Interviewer: The site on this target, a thioredoxin from Actinomycetes, includes the valine at the very end of the chain, whose backbone is open to hydrogen bonding.

The target sequence is: MLFFSSAFCDPCATARHTIDQVSTLVPNVDYAELDVARYSDEAERAGILSTPTIVIVAADGHEVFRAHGAPTVNQMLVALAKAV

The starting minibinder is: MTRAERLMADAARMLRDLGASEELIDDTFKGFEHLVEEGDDESAFQFAKGLFERHGALNGKSKALVDMHVATFKRLVFN

Predicted structure:
């Protein structure tokens, strides 16, 4: 799971809290937070237009889920079931 | 047994029939239990369906077998 964030982003704090909860429920997944200022090339290549943005990729590299804003715990769990 | 325990036992049995490992079950079933216990039956069904479809495909199971388990599990969730 890729979590694209930025500084001074109140919805990013909500998304981070939700991701922390999801990581306890499905622990054997790689979770990464990518600050778009520090990872600007990666954000551009992924087509990131706003923060927060959540991207879930399967092991073969194909994207199974993308959401702008802060998805719910339950939405993230359903999406992860397609990738694990 | 609680409803969550019954649904988890049924989903685990179906996943094993689709060739899923015990590691997958161990790594996903706290998430599944969370969805069932919250009463979000639609998300619980979609979670299980996602695992069935993915692991059936990864293990070379026919679409007919996967679809049978998905349909059976849907009936168990929505009764």
């Amino acid at each position: 799971m890729l979590f694209f964030s930025s500084a001074f982003c109140d919805p990013c704090a909500t998304a981070r809290h939700t991701i922390d909860q999801v990581s306890t429920l499905v622990p054997n997944v790689d979770y990464a937070e990518l600050d778009v200022a520090r990872y600007s090339d990666e954000a551009e290549r992924a087509g990131i237009l706003s923060t927060p943005t959540i991207v879930i990729v399967a092991a073969d590299g194909h994207e199974v889920f993308r959401a702008h804003g802060a998805p719910t715990v339950n939405q993230m769990l359903v999406a992860l079931a397609k990738a694990v | 047994m609680t409803r969550a325990e019954r649904l988890m036992a049924d989903a685990a049995r179906m996943l094993r029939d689709l060739g899923a490992s015990e590691e997958l079950i161990d790594d996903t079933f706290k998430g599944f239990e969370h969805l069932v216990e919250e009463g979000d039956d639609e998300s619980a069904f979609q979670f299980a369906k996602g695992l069935f479809e993915r692991h059936g495909a990864l293990n070379g199971k026919s679409k007919a077998l996967v679809d049978m388990h998905v349909a059976t599990f849907k009936r168990l969730v929505f009764n």

How do they meet?

Designer: The binder's second and third helices lie against the target's helical residues L25, V73, N74, L77, V78 and A81, reaching its loop residue N28 and that last valine, V84. The structures and all effects on binding are a prediction model's presumably reasonable guesses, not measurements.

Interviewer: With the starting design as the parent sequence, is predicted binding worse or better with S43I and L51W?

Designer: Far worse. Both sit in helix 3, where S43 grazes the target's N74 and V78, and L51 rests on its A81. The variant has no reliable docked arrangement. Larger side chains may crowd the interface, though either substitution could be responsible.

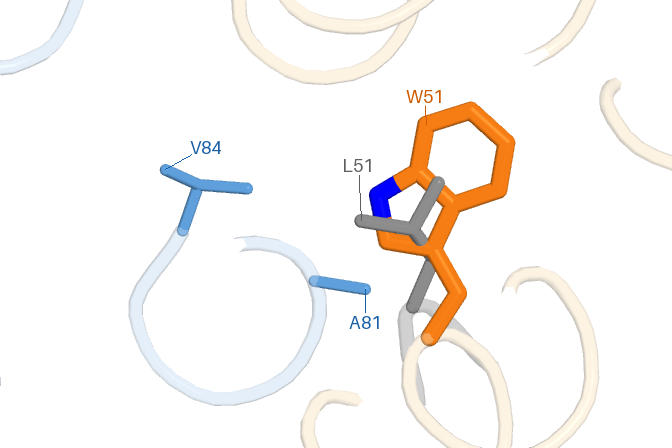
L51W near target A81 and V84, with the old side chain gray, the new one orange and target residues blue. Only one of the repeated predictions is pictured each time, with dashes for its possible hydrogen bonds; the text follows the consensus of the predictions, so the two can differ.

Interviewer: Is binding preserved in the S43N, F47M variant?

Designer: No, it's predicted to fall sharply, and the binder's placement becomes uncertain. F47, in helix 3, covers the target's L77 and A81. Flexible methionine may replace that flat ring poorly, but position 43 also grows again.

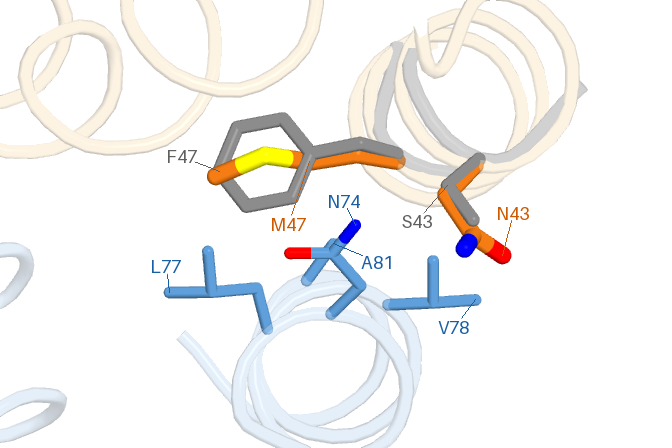
F47M and S43N overlaid on the parent's pose, near target N74, L77, V78 and A81.

Interviewer: Is the L35V, D40S variant a poorer binder than the parent sequence?

Designer: Yes, a much poorer one in the prediction, with no dependable fit. L35 in helix 2 touches the target's N74 and L77, while the loop residue D40 hydrogen-bonds to that same asparagine. Both replacements are shorter and may fall out of reach.

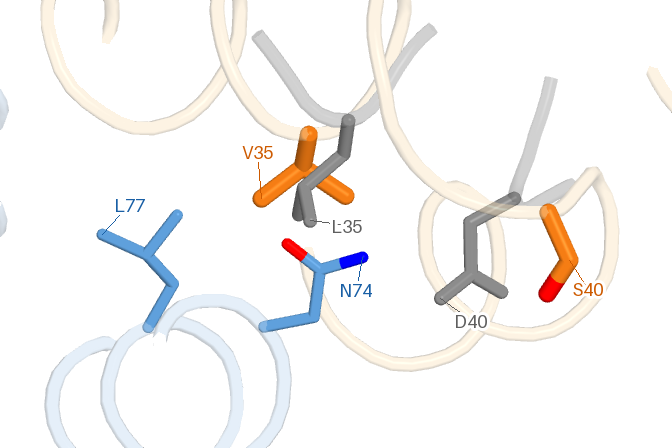
L35V and D40S overlaid on the parent's pose, near target N74 and L77.

Interviewer: Does pairing L35V with F47Q make binding worse or better?

Designer: Far worse, as modelled. Both original residues contact the target's L77, so shrinking one and making the other polar plausibly strips its hydrophobic cover. The new contacts are too uncertain to read.

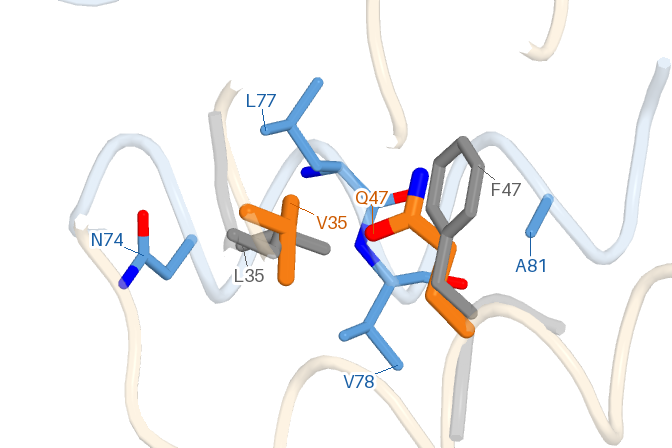
F47Q and L35V overlaid on the parent's pose, near target N74, L77, V78 and A81.

Interviewer: Does binding hold up with S43E and R54K?

Designer: No, it's predicted to drop steeply, leaving no trustworthy complex. R54 in helix 3 hydrogen-bonds to the backbone of the target's A83 and V84. Lysine keeps the charge without arginine's branched set of donors, while glutamate adds bulk and charge near the target's V78. Either could matter.

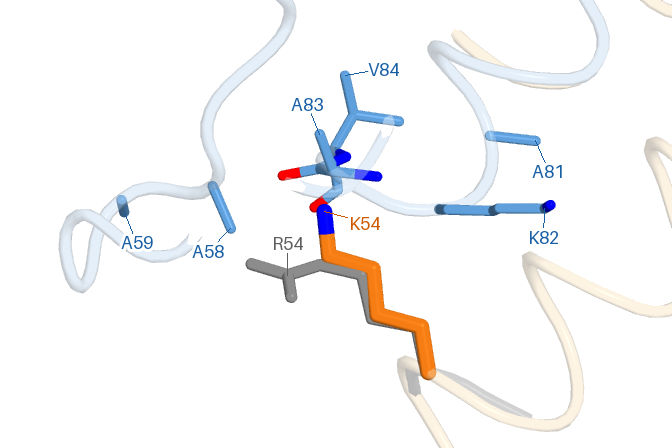
R54K overlaid on the parent's pose, near target A81 through V84.

Interviewer: Do E23R and F47Q give a poorer binder?

Designer: Yes, far poorer by prediction, without a settled binding position. E23 in helix 2 only brushes the target's N28, so I suspect the loss of the ring over its L77 and A81, although the charge reversal isn't ruled out.

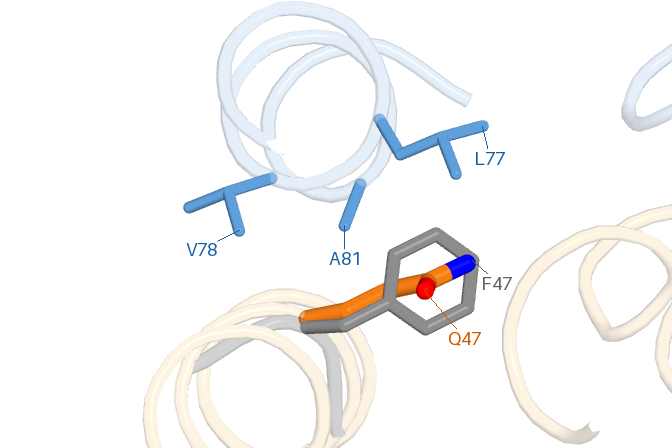
F47Q overlaid on the parent's pose, near target L77, V78 and A81.

Interviewer: Is binding worse or better with E38R and L51Q?

Designer: Much worse, computationally, and the docking is unreliable. E38 in helix 2 hydrogen-bonds to the target's N74, and arginine cannot accept such a bond. Glutamine also puts a polar group where leucine meets the target's A81. The parent sequence is still the starting design.

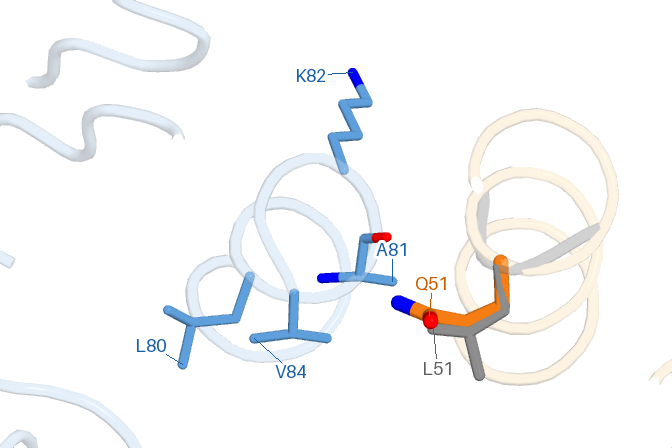
L51Q overlaid on the parent's pose, near target L80, A81, K82 and V84.

Interviewer: Is binding preserved in the G31A, R54H variant?

Designer: Preserved and greatly improved, the model predicts. G31 in helix 2 makes a backbone hydrogen bond with the target's L25. Alanine instead nestles against that leucine and the target's L77, which the binder's H34 stops touching. H54 keeps a bond to the target's V84 backbone and leans on K82, but loses A83.

Alanine may fill a small hydrophobic gap and steady the helix, though the two substitutions share the credit. Both enter the parent sequence.

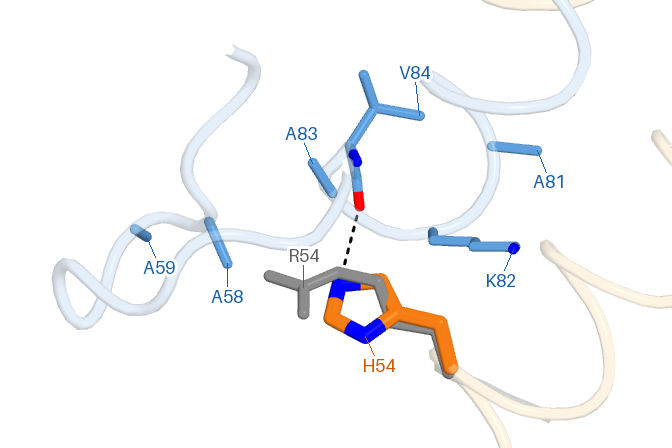
R54H near target A81 through V84.

Interviewer: Is the D27E, K30R variant poorer than this new parent?

Designer: No, it's predicted to be equivalent, and the parent stays. Both sit in helix 2. E27 keeps the hydrogen bond to the target's N28 but leaves P27, and R30 only skims the target's T24 and L25, where lysine rests on L25. This edge seems to tolerate like-charged swaps.

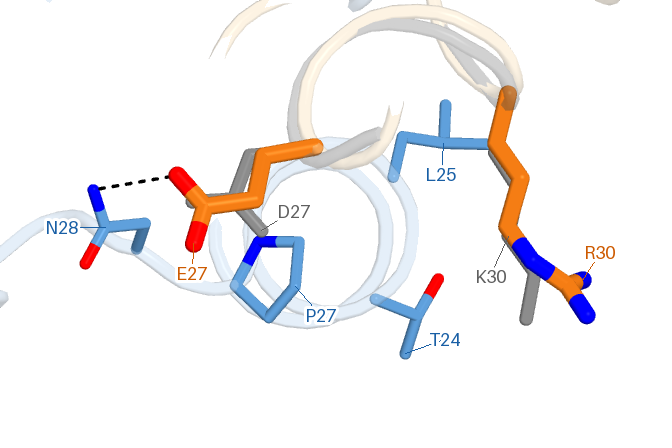
D27E and K30R near target T24, L25, P27 and N28.

Interviewer: Is binding worse or better with M8W and H54R?

Designer: Better, according to the prediction. The restored arginine lies along the target's K82, A83 and V84 and bonds to the backbone of the last two, although the binder's K30 and A31 lose touch with target L25. Arginine's reach may help, but so might W8 in helix 1, which, like methionine, makes no lasting target contact. Both carry forward into the parent sequence.

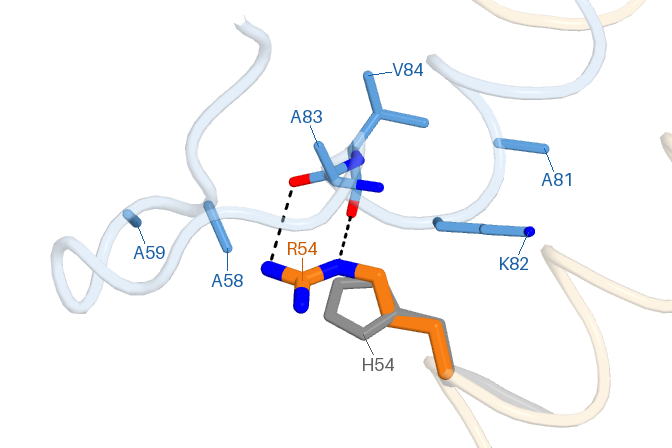
H54R near target A81 through V84.

Interviewer: Is binding preserved with L35Q and Q46F?

Designer: Yes, predicted binding is essentially preserved, so the parent stands. Q35 keeps the target's L77 but loses N74, and F46 in helix 3 meets its V78 as glutamine does. The binder's S43 gains target N74 and its F47 gains V78, while its H34 loses V73 and the bond to N74. These shifts may offset each other.

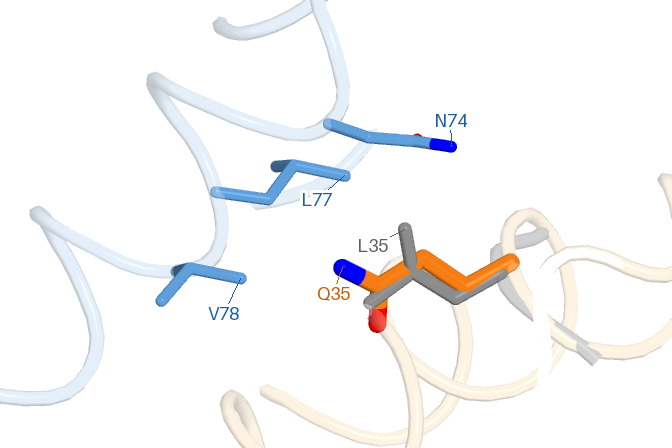
L35Q near target N74, L77 and V78.

Interviewer: Is the D27N, M68K variant a poorer binder?

Designer: No, an equivalent one as computed, and it isn't kept. N27 gives up the hydrogen bond to the target's N28 and only grazes that loop, suggesting the bond is dispensable. Position 68, in helix 4, has no consistent target contact with either residue.

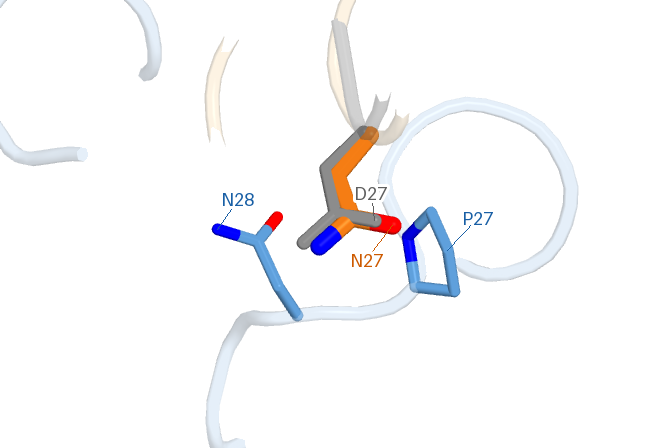
D27N near target P27 and N28.

Interviewer: Is binding worse or better with D27A and H34Q?

Designer: Neither; the prediction is about unchanged, as is the parent. A27 touches the target's N28 without bonding. Q34 in helix 2 keeps the target's L25 but loses V73 and the bond to N74. The binder's E38 and D40 also serve that asparagine, which may cushion the loss.

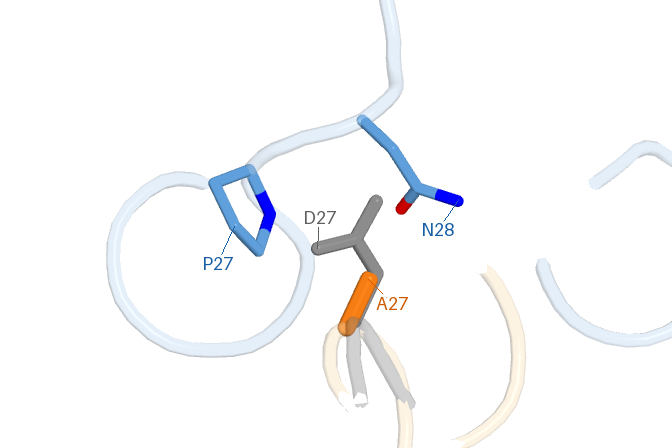
D27A near target P27 and N28.

Interviewer: Does binding survive L24Q and R54W intact?

Designer: No, it's predicted to be reduced. L24 in helix 2 sits against the target's V84, and glutamine loses that contact. W54 spreads over the target's A58, K82, A83 and V84 but forms none of arginine's backbone bonds. The binder's D27 also leaves target P27. Extra surface apparently doesn't make up for the combined losses at the chain end.

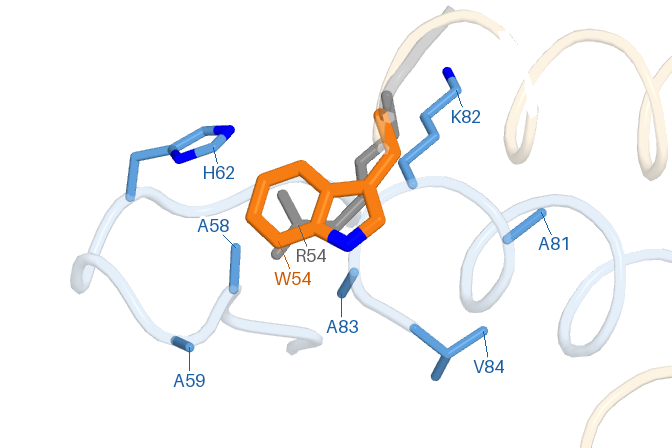
R54W near target A58, H62 and A81 through V84.

Interviewer: Do A31R and D40Y give a poorer binder?

Designer: Yes, a far poorer one in the model, with no credible placement. A31 lies against the target's L77, where a long, charged arginine probably cannot fit. Tyrosine also removes the carboxylate that bonds to the target's N74, so the cause is unresolved.

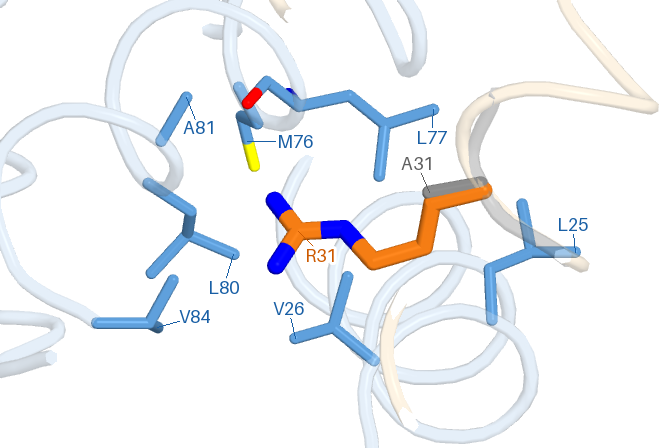
A31R overlaid on the parent's pose, near target L25, L77 and A81.

Interviewer: Is binding worse or better with D27E and E38D?

Designer: Neither, by prediction, so neither is adopted. E27 still bonds to the target's N28, and D38 to its N74, while the binder's H34 regains target L77. Both acids seem to find their partners despite the changes in length.

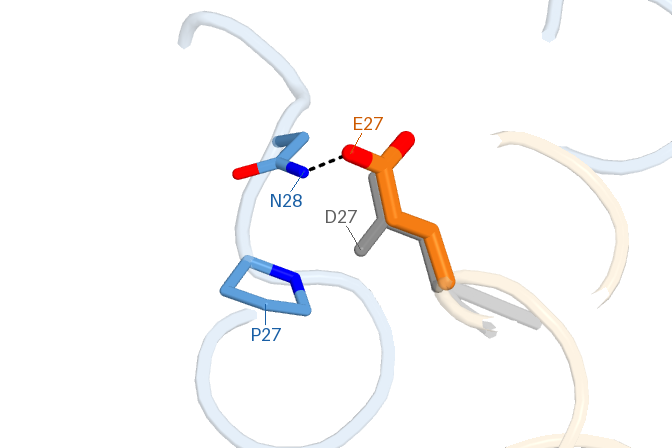
D27E near target P27 and N28.

Interviewer: Is binding preserved in the E38S, Q46S variant?

Designer: Yes, it's expected to be essentially the same, and the parent remains. S38 still bonds to the target's N74, S46 still meets its V78, and the binder's H34 again picks up target L77. A hydroxyl can evidently stand in for the charge at position 38.

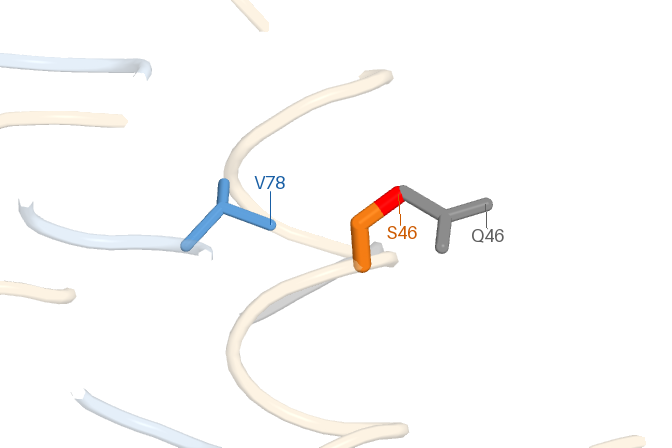
Q46S near target V78.

Interviewer: Is the D27A, R54N variant a poorer binder?

Designer: No, it's modelled as equivalent and doesn't replace the parent. A27 again touches the target's N28 without bonding. N54 hydrogen-bonds to the backbone of the target's A81, K82 and V84, and the binder's A31 regains target L25. A neutral amide apparently can do arginine's job here.

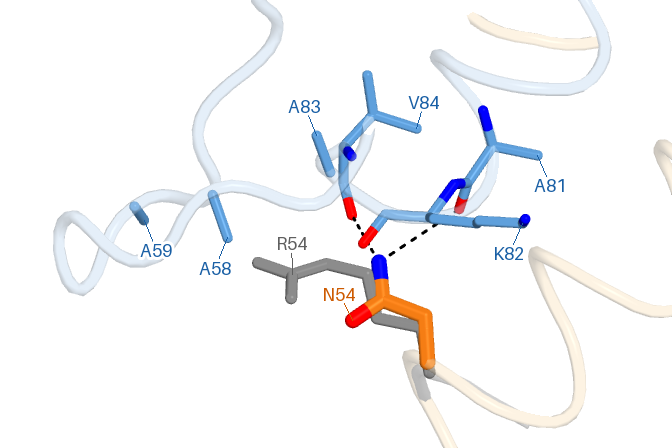
R54N near target A81 through V84.

Interviewer: Is binding worse or better with L35Y and F47L?

Designer: Far worse in the prediction, with no convincing docked structure. The parent has leucine against the target's N74 and L77, and a ring over its L77 and A81. Moving the aromatic bulk from position 47 to 35 keeps both largely hydrophobic, so shape may be the problem.

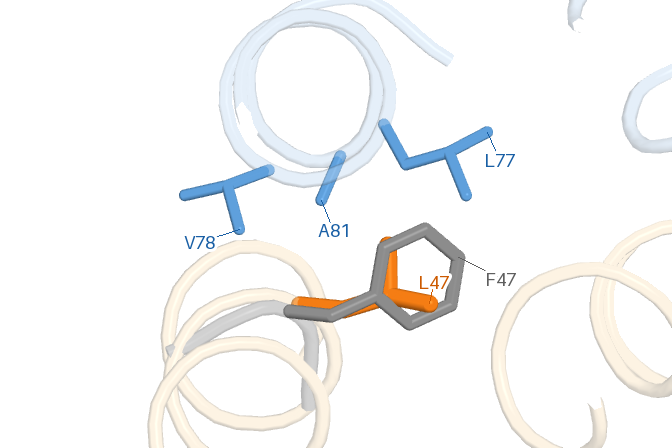
F47L overlaid on the parent's pose, near target L77, V78 and A81.

Interviewer: Which design comes out best overall?

Designer: The one that adds M8W and G31A to the start, with R54 back in place. It has a confidently modelled interface and is predicted to bind far better than the starting design.

Its sequence is: MTRAERLWADAARMLRDLGASEELIDDTFKAFEHLVEEGDDESAFQFAKGLFERHGALNGKSKALVDMHVATFKRLVFN

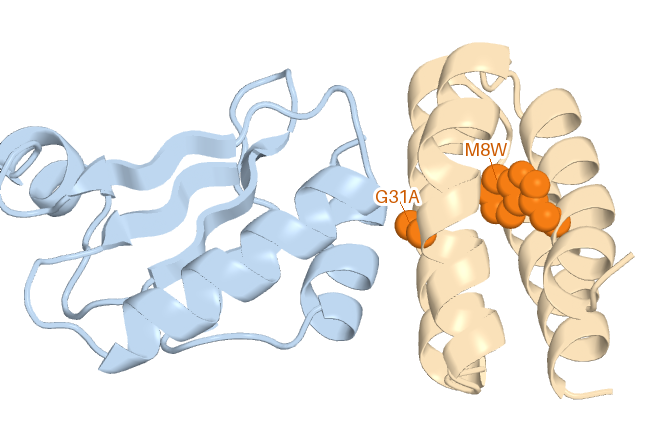
The final complex, with the target pale blue, the binder pale orange and side chains that differ from the start as orange spheres.

Interviewer: What does this target want from a binder?

Designer: The predictions favor close hydrophobic cover of the target's L77 and A81, supplied by the binder's A31, L35, F47 and L51. Both improved designs have alanine at 31. Every variant that replaces F47 or L51, or enlarges S43, fares far worse, though always with a second substitution. Position 35 tolerates glutamine in one pairing, while variants with valine or tyrosine do badly.

Around that core, they favor hydrogen bonds. The target's N74 suits an acid or serine at binder position 38, with D40 retained. Its terminal backbone suits donors, with H55 alongside arginine or asparagine at 54, and L24 covering the target's V84. Binder positions 27, 30, 34 and 46 look more forgiving. The changes to avoid are bulk or charge at 31 and 43, loss of the ring at 47, and giving up both the backbone bonds from 54 and the hydrophobic contact from 24 at the target's chain end.